Side-chain substitutions in a minibinder against a Polyangium DUF4360 protein

The binder covered a patch of β-strands and neighbouring loops on a DUF4360 domain-containing protein from Polyangium. This surface mixed aliphatic and hydroxyl-bearing side chains with an exposed strand edge and a tryptophan-bearing loop. The 74-residue minibinder laid its second helix across the patch and paired a short strand with that edge. All structures and binding effects described here were predicted by computation, and none was measured.

Target sequence: MKKTLARVLFGLGLSALVAPSAAEAQAPPRASIRSITALGTGCPSGSVTAILTQDLGMLVFVNGALSVEAGPGVSPSEQRVFCQVMIDLDHTPGYSYAVSSAYGYRGYAELDAGVTATLDVERYFTGELGTNPVQSTLRGPFAARFHVREPPEAVGPFSPCGASRPLNIRTALNVSTIGNPGASGRVRLTPMWGAQHLQLHWRRCS

Starting binder sequence: MPENPLEMTPEEVKELIEKYKDKPPVYLLSLAAIIIELMKKNPDKKPEYAKLLKEVYEILKKMNVKLQVASDDE

Each step applied one or two substitutions to the working design, meaning the best binder up to that point.

Step 1. Y20V was predicted to be equivalent to the working design, which at this stage was the starting binder. Tyr20, in the binder's first helix, had only grazed the target's Met192 and Trp193, and valine still grazed Trp193. The aromatic ring apparently contributed little at this margin of the interface. The substitution was not kept.

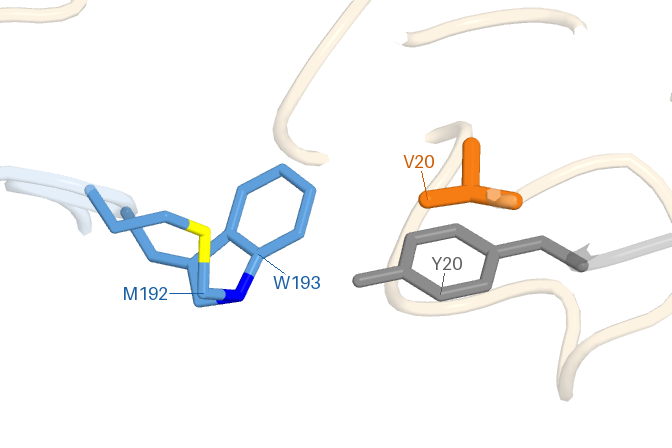
Y20V beside target Met192 and Trp193, with the old side chain in gray, the new one in orange and the target's residues in blue. Only one of the repeated predictions is pictured each time, with dashes for its possible hydrogen bonds; the text follows the consensus of the predictions, so the two can differ.

Step 2. The variant with K66R and A70L was assessed next, and its predicted binding was about the same. In the loop before the binder's strand, Arg66 preserved lysine's salt bridge to target Asp55 but lay near the like charge of target Arg30. On the strand, Leu70 extended alanine's contact with target Ile33 to Ser35 and Ile36, while binder Asp72 lost some contacts. Gains and losses may have cancelled, and neither substitution was kept.

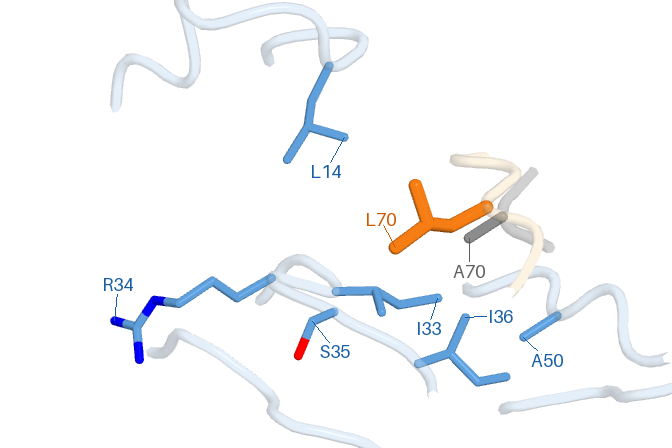
A70L with target Ile33, Ser35, Ile36 and Ala50.

Step 3. Relative to the working design, I34T with Q68L was predicted to bind far worse. In the second helix, Thr34 exchanged isoleucine's nonpolar contact with target Pro191 for a hydrogen bond to the backbone of target Trp193. On the strand, Leu68 stayed paired with target Leu52 but lacked the amide with which glutamine had bonded to the backbone of target Ile33. Either change could have been responsible, and both were discarded.

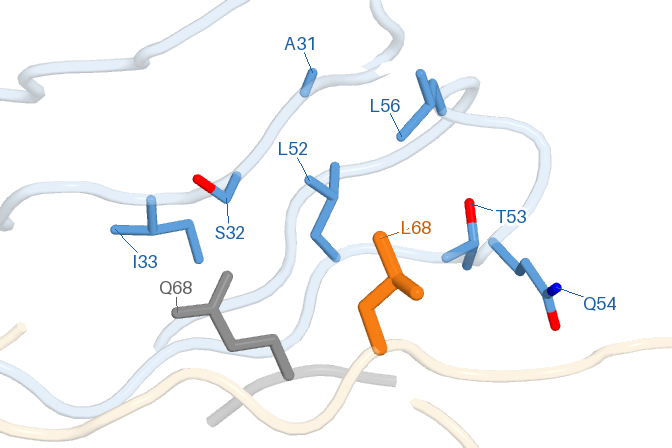
Q68L with target Ser32, Ile33 and Leu52.

Step 4. After L31A, the binder was expected to bind much as before. Leu31, in the second helix, had made only glancing contact with target Met192, and alanine made no lasting contact with the target. A large side chain seemed unnecessary here, but the working design retained leucine.

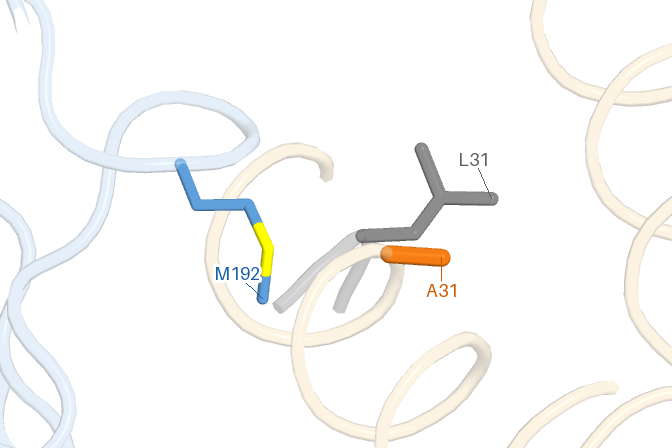
L31A near target Met192.

Step 5. The combination of A33H and K40R seemed to hurt predicted binding severely. Both positions lay in the second helix, where Ala33 had rested against target Ile51 and Lys40 had hydrogen-bonded to target Thr49 and the backbone of Gly46. The variant could not be placed reliably on the target, so its contacts were unknown. A histidine ring may have been too bulky for the space a methyl group had filled, but arginine could not be excluded as the cause. Both were dropped.

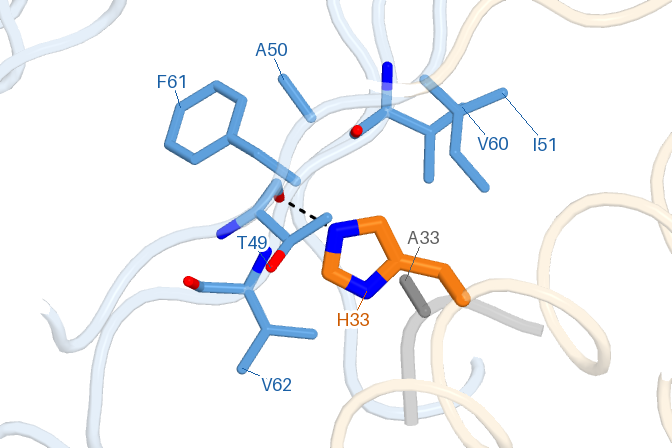
A33H with target Thr49, Ile51, Val60 and Val62.

Step 6. The variant with V26I and K66R probably bound the target worse, according to the prediction. Near the start of the second helix, Ile26 kept valine's contacts with target Met58 and Tyr103 and also reached Trp193 and His197. Arg66, however, only brushed the target, without lysine's salt bridge to Asp55 or its backbone hydrogen bonds. The larger residue at 26 may have disturbed the binder's seating, although the two effects were not separated. Neither was kept.

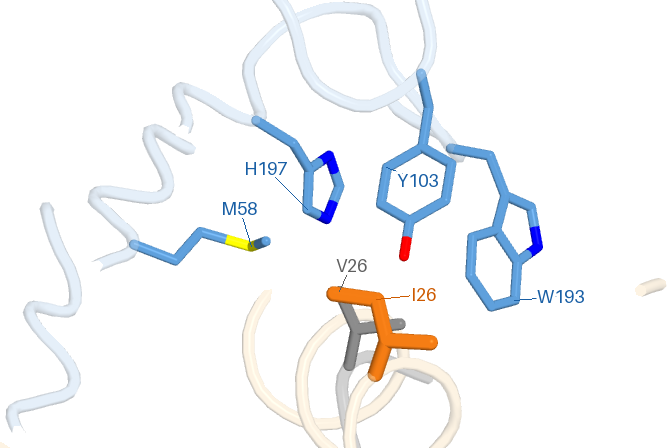
V26I with target Met58, Tyr103, Trp193 and His197.

Step 7. L16G with P25Q, set against the working design, gave stronger predicted binding. Position 16, in the first helix, had no persistent target contact as leucine or glycine. In the second helix, Gln25 lay against target Leu56, which proline had only skimmed. Elsewhere, binder Gln68 gained a hydrogen bond to the backbone of target Ala31, while binder Lys66 lost its salt bridge to target Asp55. The pattern suggested a small shift of the binder that could not be assigned to either substitution. Both entered the working design.

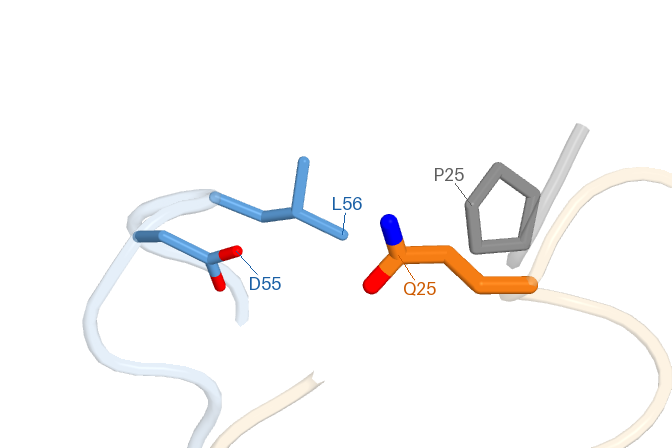
P25Q with target Asp55 and Leu56.

Step 8. When Q25Y and N64Q were assessed together, predicted binding was judged worse. Tyr25 gave up glutamine's contact with target Leu56 and only grazed Thr53 and Met58. In the loop before the binder's strand, Gln64 lost asparagine's faint contact with target Asp55. A rigid ring may have fitted position 25 less well than a flexible amide, though it was not tested alone. The working design kept Gln25 and Asn64.

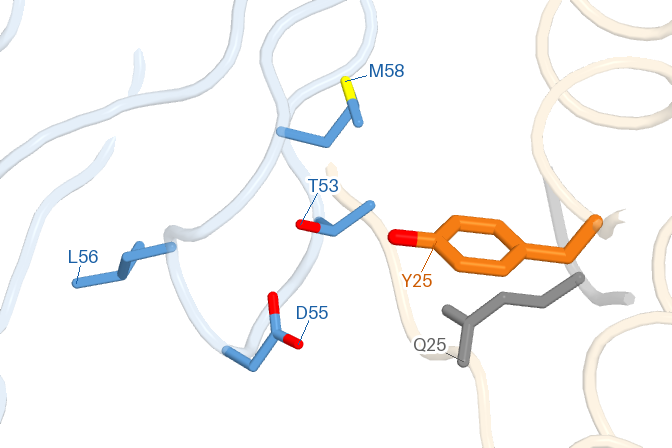
Q25Y with target Thr53, Leu56 and Met58.

Step 9. Relative to the working design, V26S was predicted to bind better. Valine had lain against the target's Trp193 and His197, whereas serine formed a hydrogen bond to Tyr103. Nearby, binder Pro24 came into contact with target Trp193, Leu29 with target Val60, and Ile34 with target Val62. A small hydroxyl side chain plausibly satisfied a polar partner and let the helix settle, which also fitted the poorer result for the isoleucine-containing variant in step 6. Ser26 was carried forward.

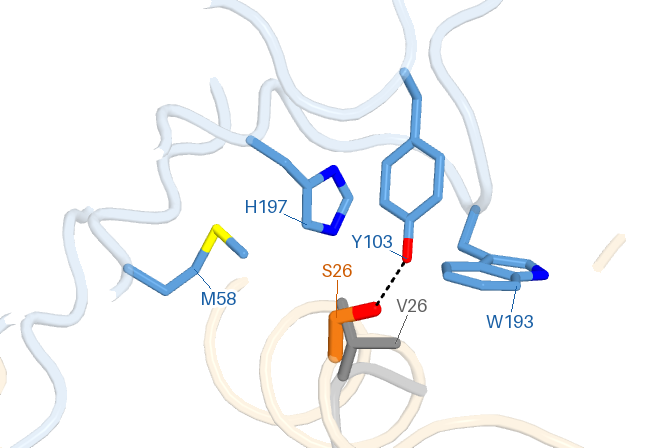
V26S with target Met58, Tyr103, Trp193 and His197.

Step 10. After V56A and K66R, the binder was expected to bind more loosely. Position 56, in the binder's third helix, had no lasting target contact before or after. Arg66 reproduced lysine's packing and backbone pairing with target Gln54. The contacts at these positions did not explain the decline, and both substitutions were set aside.

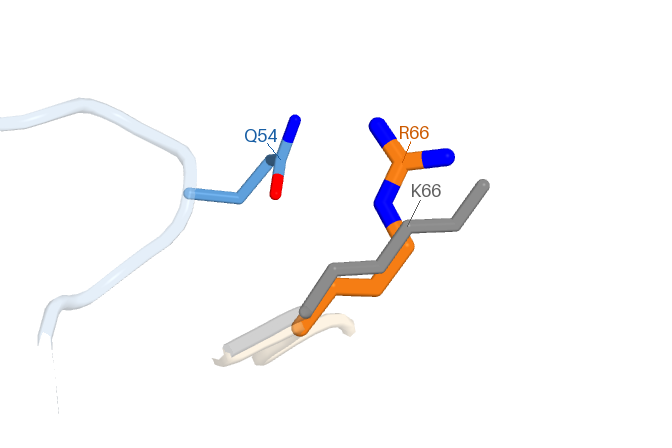
K66R beside target Gln54.

Step 11. Combining N64G with K66R seemed to do nothing to predicted binding. Neither Asn64 nor Gly64 engaged the target steadily, and Arg66 again met target Gln54 as lysine had. The binder's loop evidently tolerated losing the side chain at 64. The working design was unchanged.

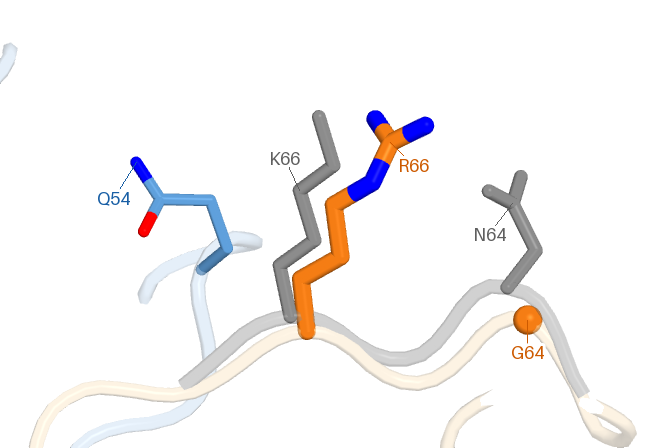
K66R and N64G near target Gln54.

Step 12. With K66R alone, the modelled binder bound the target about equally well. Contacts with target Gln54 were preserved, as expected for a backbone pairing and two long, basic side chains. This made V56A the likelier cause of the decline in step 10, perhaps through looser packing within the binder. Lys66 was retained.

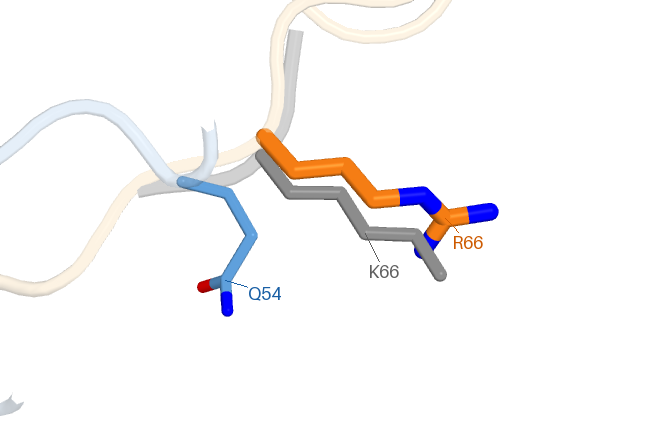
K66R beside target Gln54.

Step 13. I36V with L67V and the working design were equivalent in predicted binding. In the second helix, Val36 touched target Thr49 as isoleucine had. On the strand, Val67 kept leucine's contact with target Ile51 and added Thr53. The shorter aliphatic side chains apparently still covered this surface adequately, but neither was adopted.

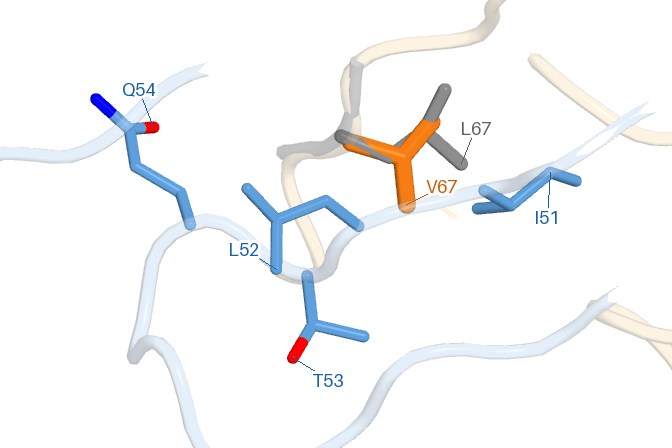
L67V with target Ile51 and Thr53.

Step 14. The I34V variant was assessed, and its predicted binding was judged worse. Ile34 had contacted target Val62, whereas valine, one methylene group smaller, met target Gly194 instead. The position seemed to need isoleucine's nonpolar reach, consistent with the loss in step 3, which had included the similarly short threonine. Ile34 stayed.

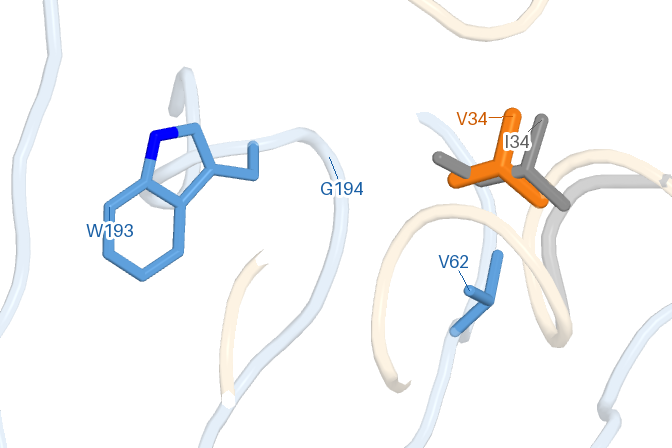
I34V with target Val62, Trp193 and Gly194.

Step 15. Relative to the working design, E37D was predicted to bind far worse. From the second helix, Glu37 had lain along the target's Ser47, Val48, Thr49 and Val62, hydrogen-bonding to both the side chain and backbone of Thr49. Aspartate kept only the Val62 contact, and binder Ile34 lost its own contact with that residue. Because the charge was unchanged, the shorter side chain most likely failed to bring its carboxylate to Thr49. Glu37 was retained.

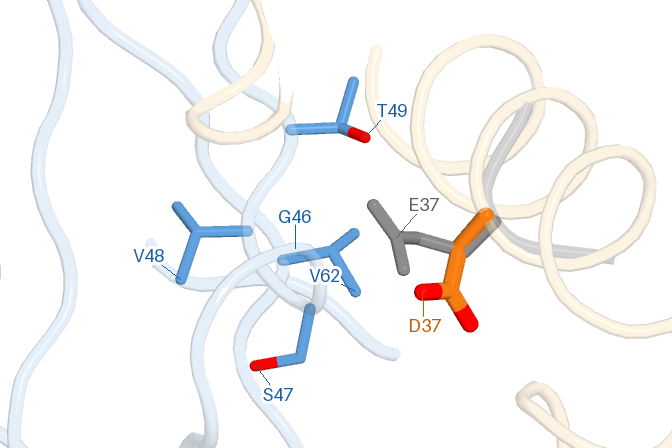
E37D with target Ser47, Val48, Thr49 and Val62.

Step 16. After Y27R, the binder was expected to bind as before. Arginine lay against target Trp193 from the second helix, as tyrosine had, although binder Pro24 lost contact with that ring. Both a phenol ring and a flat guanidinium group can pack against tryptophan, which may explain the tolerance. The substitution was not kept.

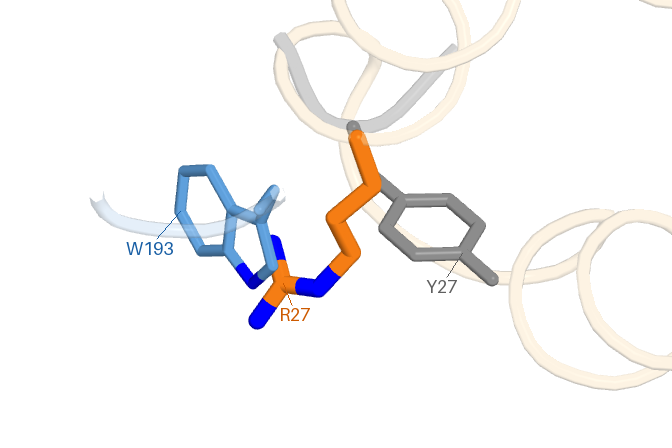
Y27R beside target Trp193.

Step 17. The L29V change seemed to make little difference to predicted binding. Valine preserved leucine's contacts from the second helix to target Thr53 and Val60 and added Ile51. Binder Lys40 and Gln68 each lost a hydrogen bond to the target backbone, possibly offsetting that gain. Leu29 remained in place.

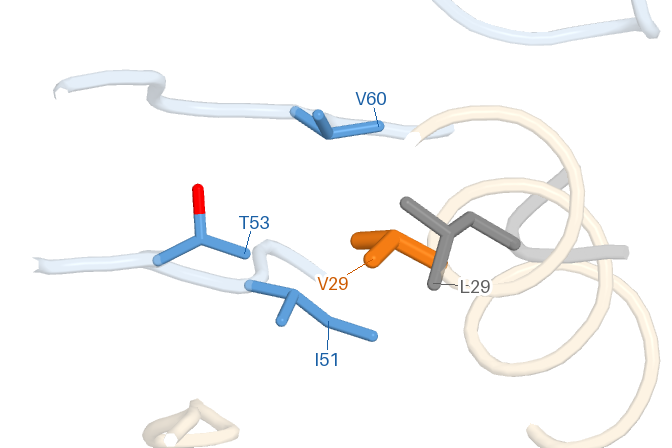
L29V with target Ile51, Thr53 and Val60.

Step 18. The variant with N4M and A70K was predicted to bind the target worse. In the binder's N-terminal loop, Met4 reached target Trp193, where asparagine had made no stable contact. Lys70 kept the backbone pairing with target Ala50 and spread from Ile33 to Ser35 and Ile36. Leucine had made the same contacts in step 2 with no net predicted penalty, so a charge on this largely nonpolar patch may have been unfavorable, although Met4 could also have contributed. Both were discarded.

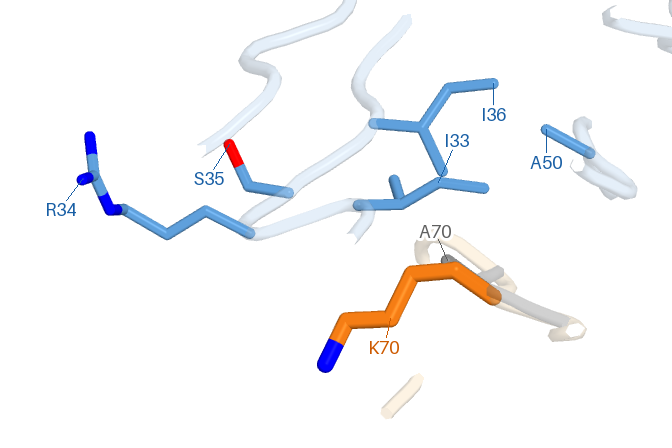
A70K with target Ile33, Ser35, Ile36 and Ala50.

The best design overall was the one reached in step 9, carrying L16G, P25Q and V26S. Its predicted binding was far better than that of the starting binder, and its interface was modelled with confidence.

Final binder sequence: MPENPLEMTPEEVKEGIEKYKDKPQSYLLSLAAIIIELMKKNPDKKPEYAKLLKEVYEILKKMNVKLQVASDDE

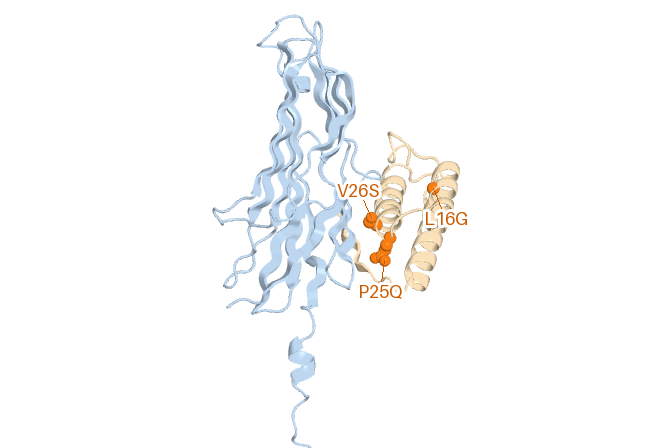
The whole final complex, with the target in pale blue, the binder in pale orange and the side chains that differ from the start as orange spheres.

The predictions favored a binder whose second helix fitted closely against the target's strands. They called for glutamate at binder position 37, long enough to hydrogen-bond with target Thr49, isoleucine at 34 against target Val62, and a small polar serine at 26 facing target Tyr103. Gln25 and Gly16 were favored as a pair. Ala33 against target Ile51 and Lys40 at the target's Gly46 loop appeared worth preserving, though they were only changed together. Binder Ser30 bonded to target His197 but was never varied.

The binder's strand and flanking residues carried the other main part of the interface, with positions 66, 68, 70 and 72 pairing through their backbones with target Gln54, Leu52, Ala50 and Val48. Here the predictions leaned toward glutamine at 68 and an uncharged residue at 70, both on evidence from paired substitutions. They tolerated valine at binder positions 29, 36 and 67, arginine at 27 and 66, and smaller residues at 20, 31 and 64. They argued most clearly against shortening Glu37 or Ile34, and more tentatively against added bulk at 25, 26 or 33 and against trimming the binder's Val56. Additional contacts alone were not a dependable sign of better predicted binding.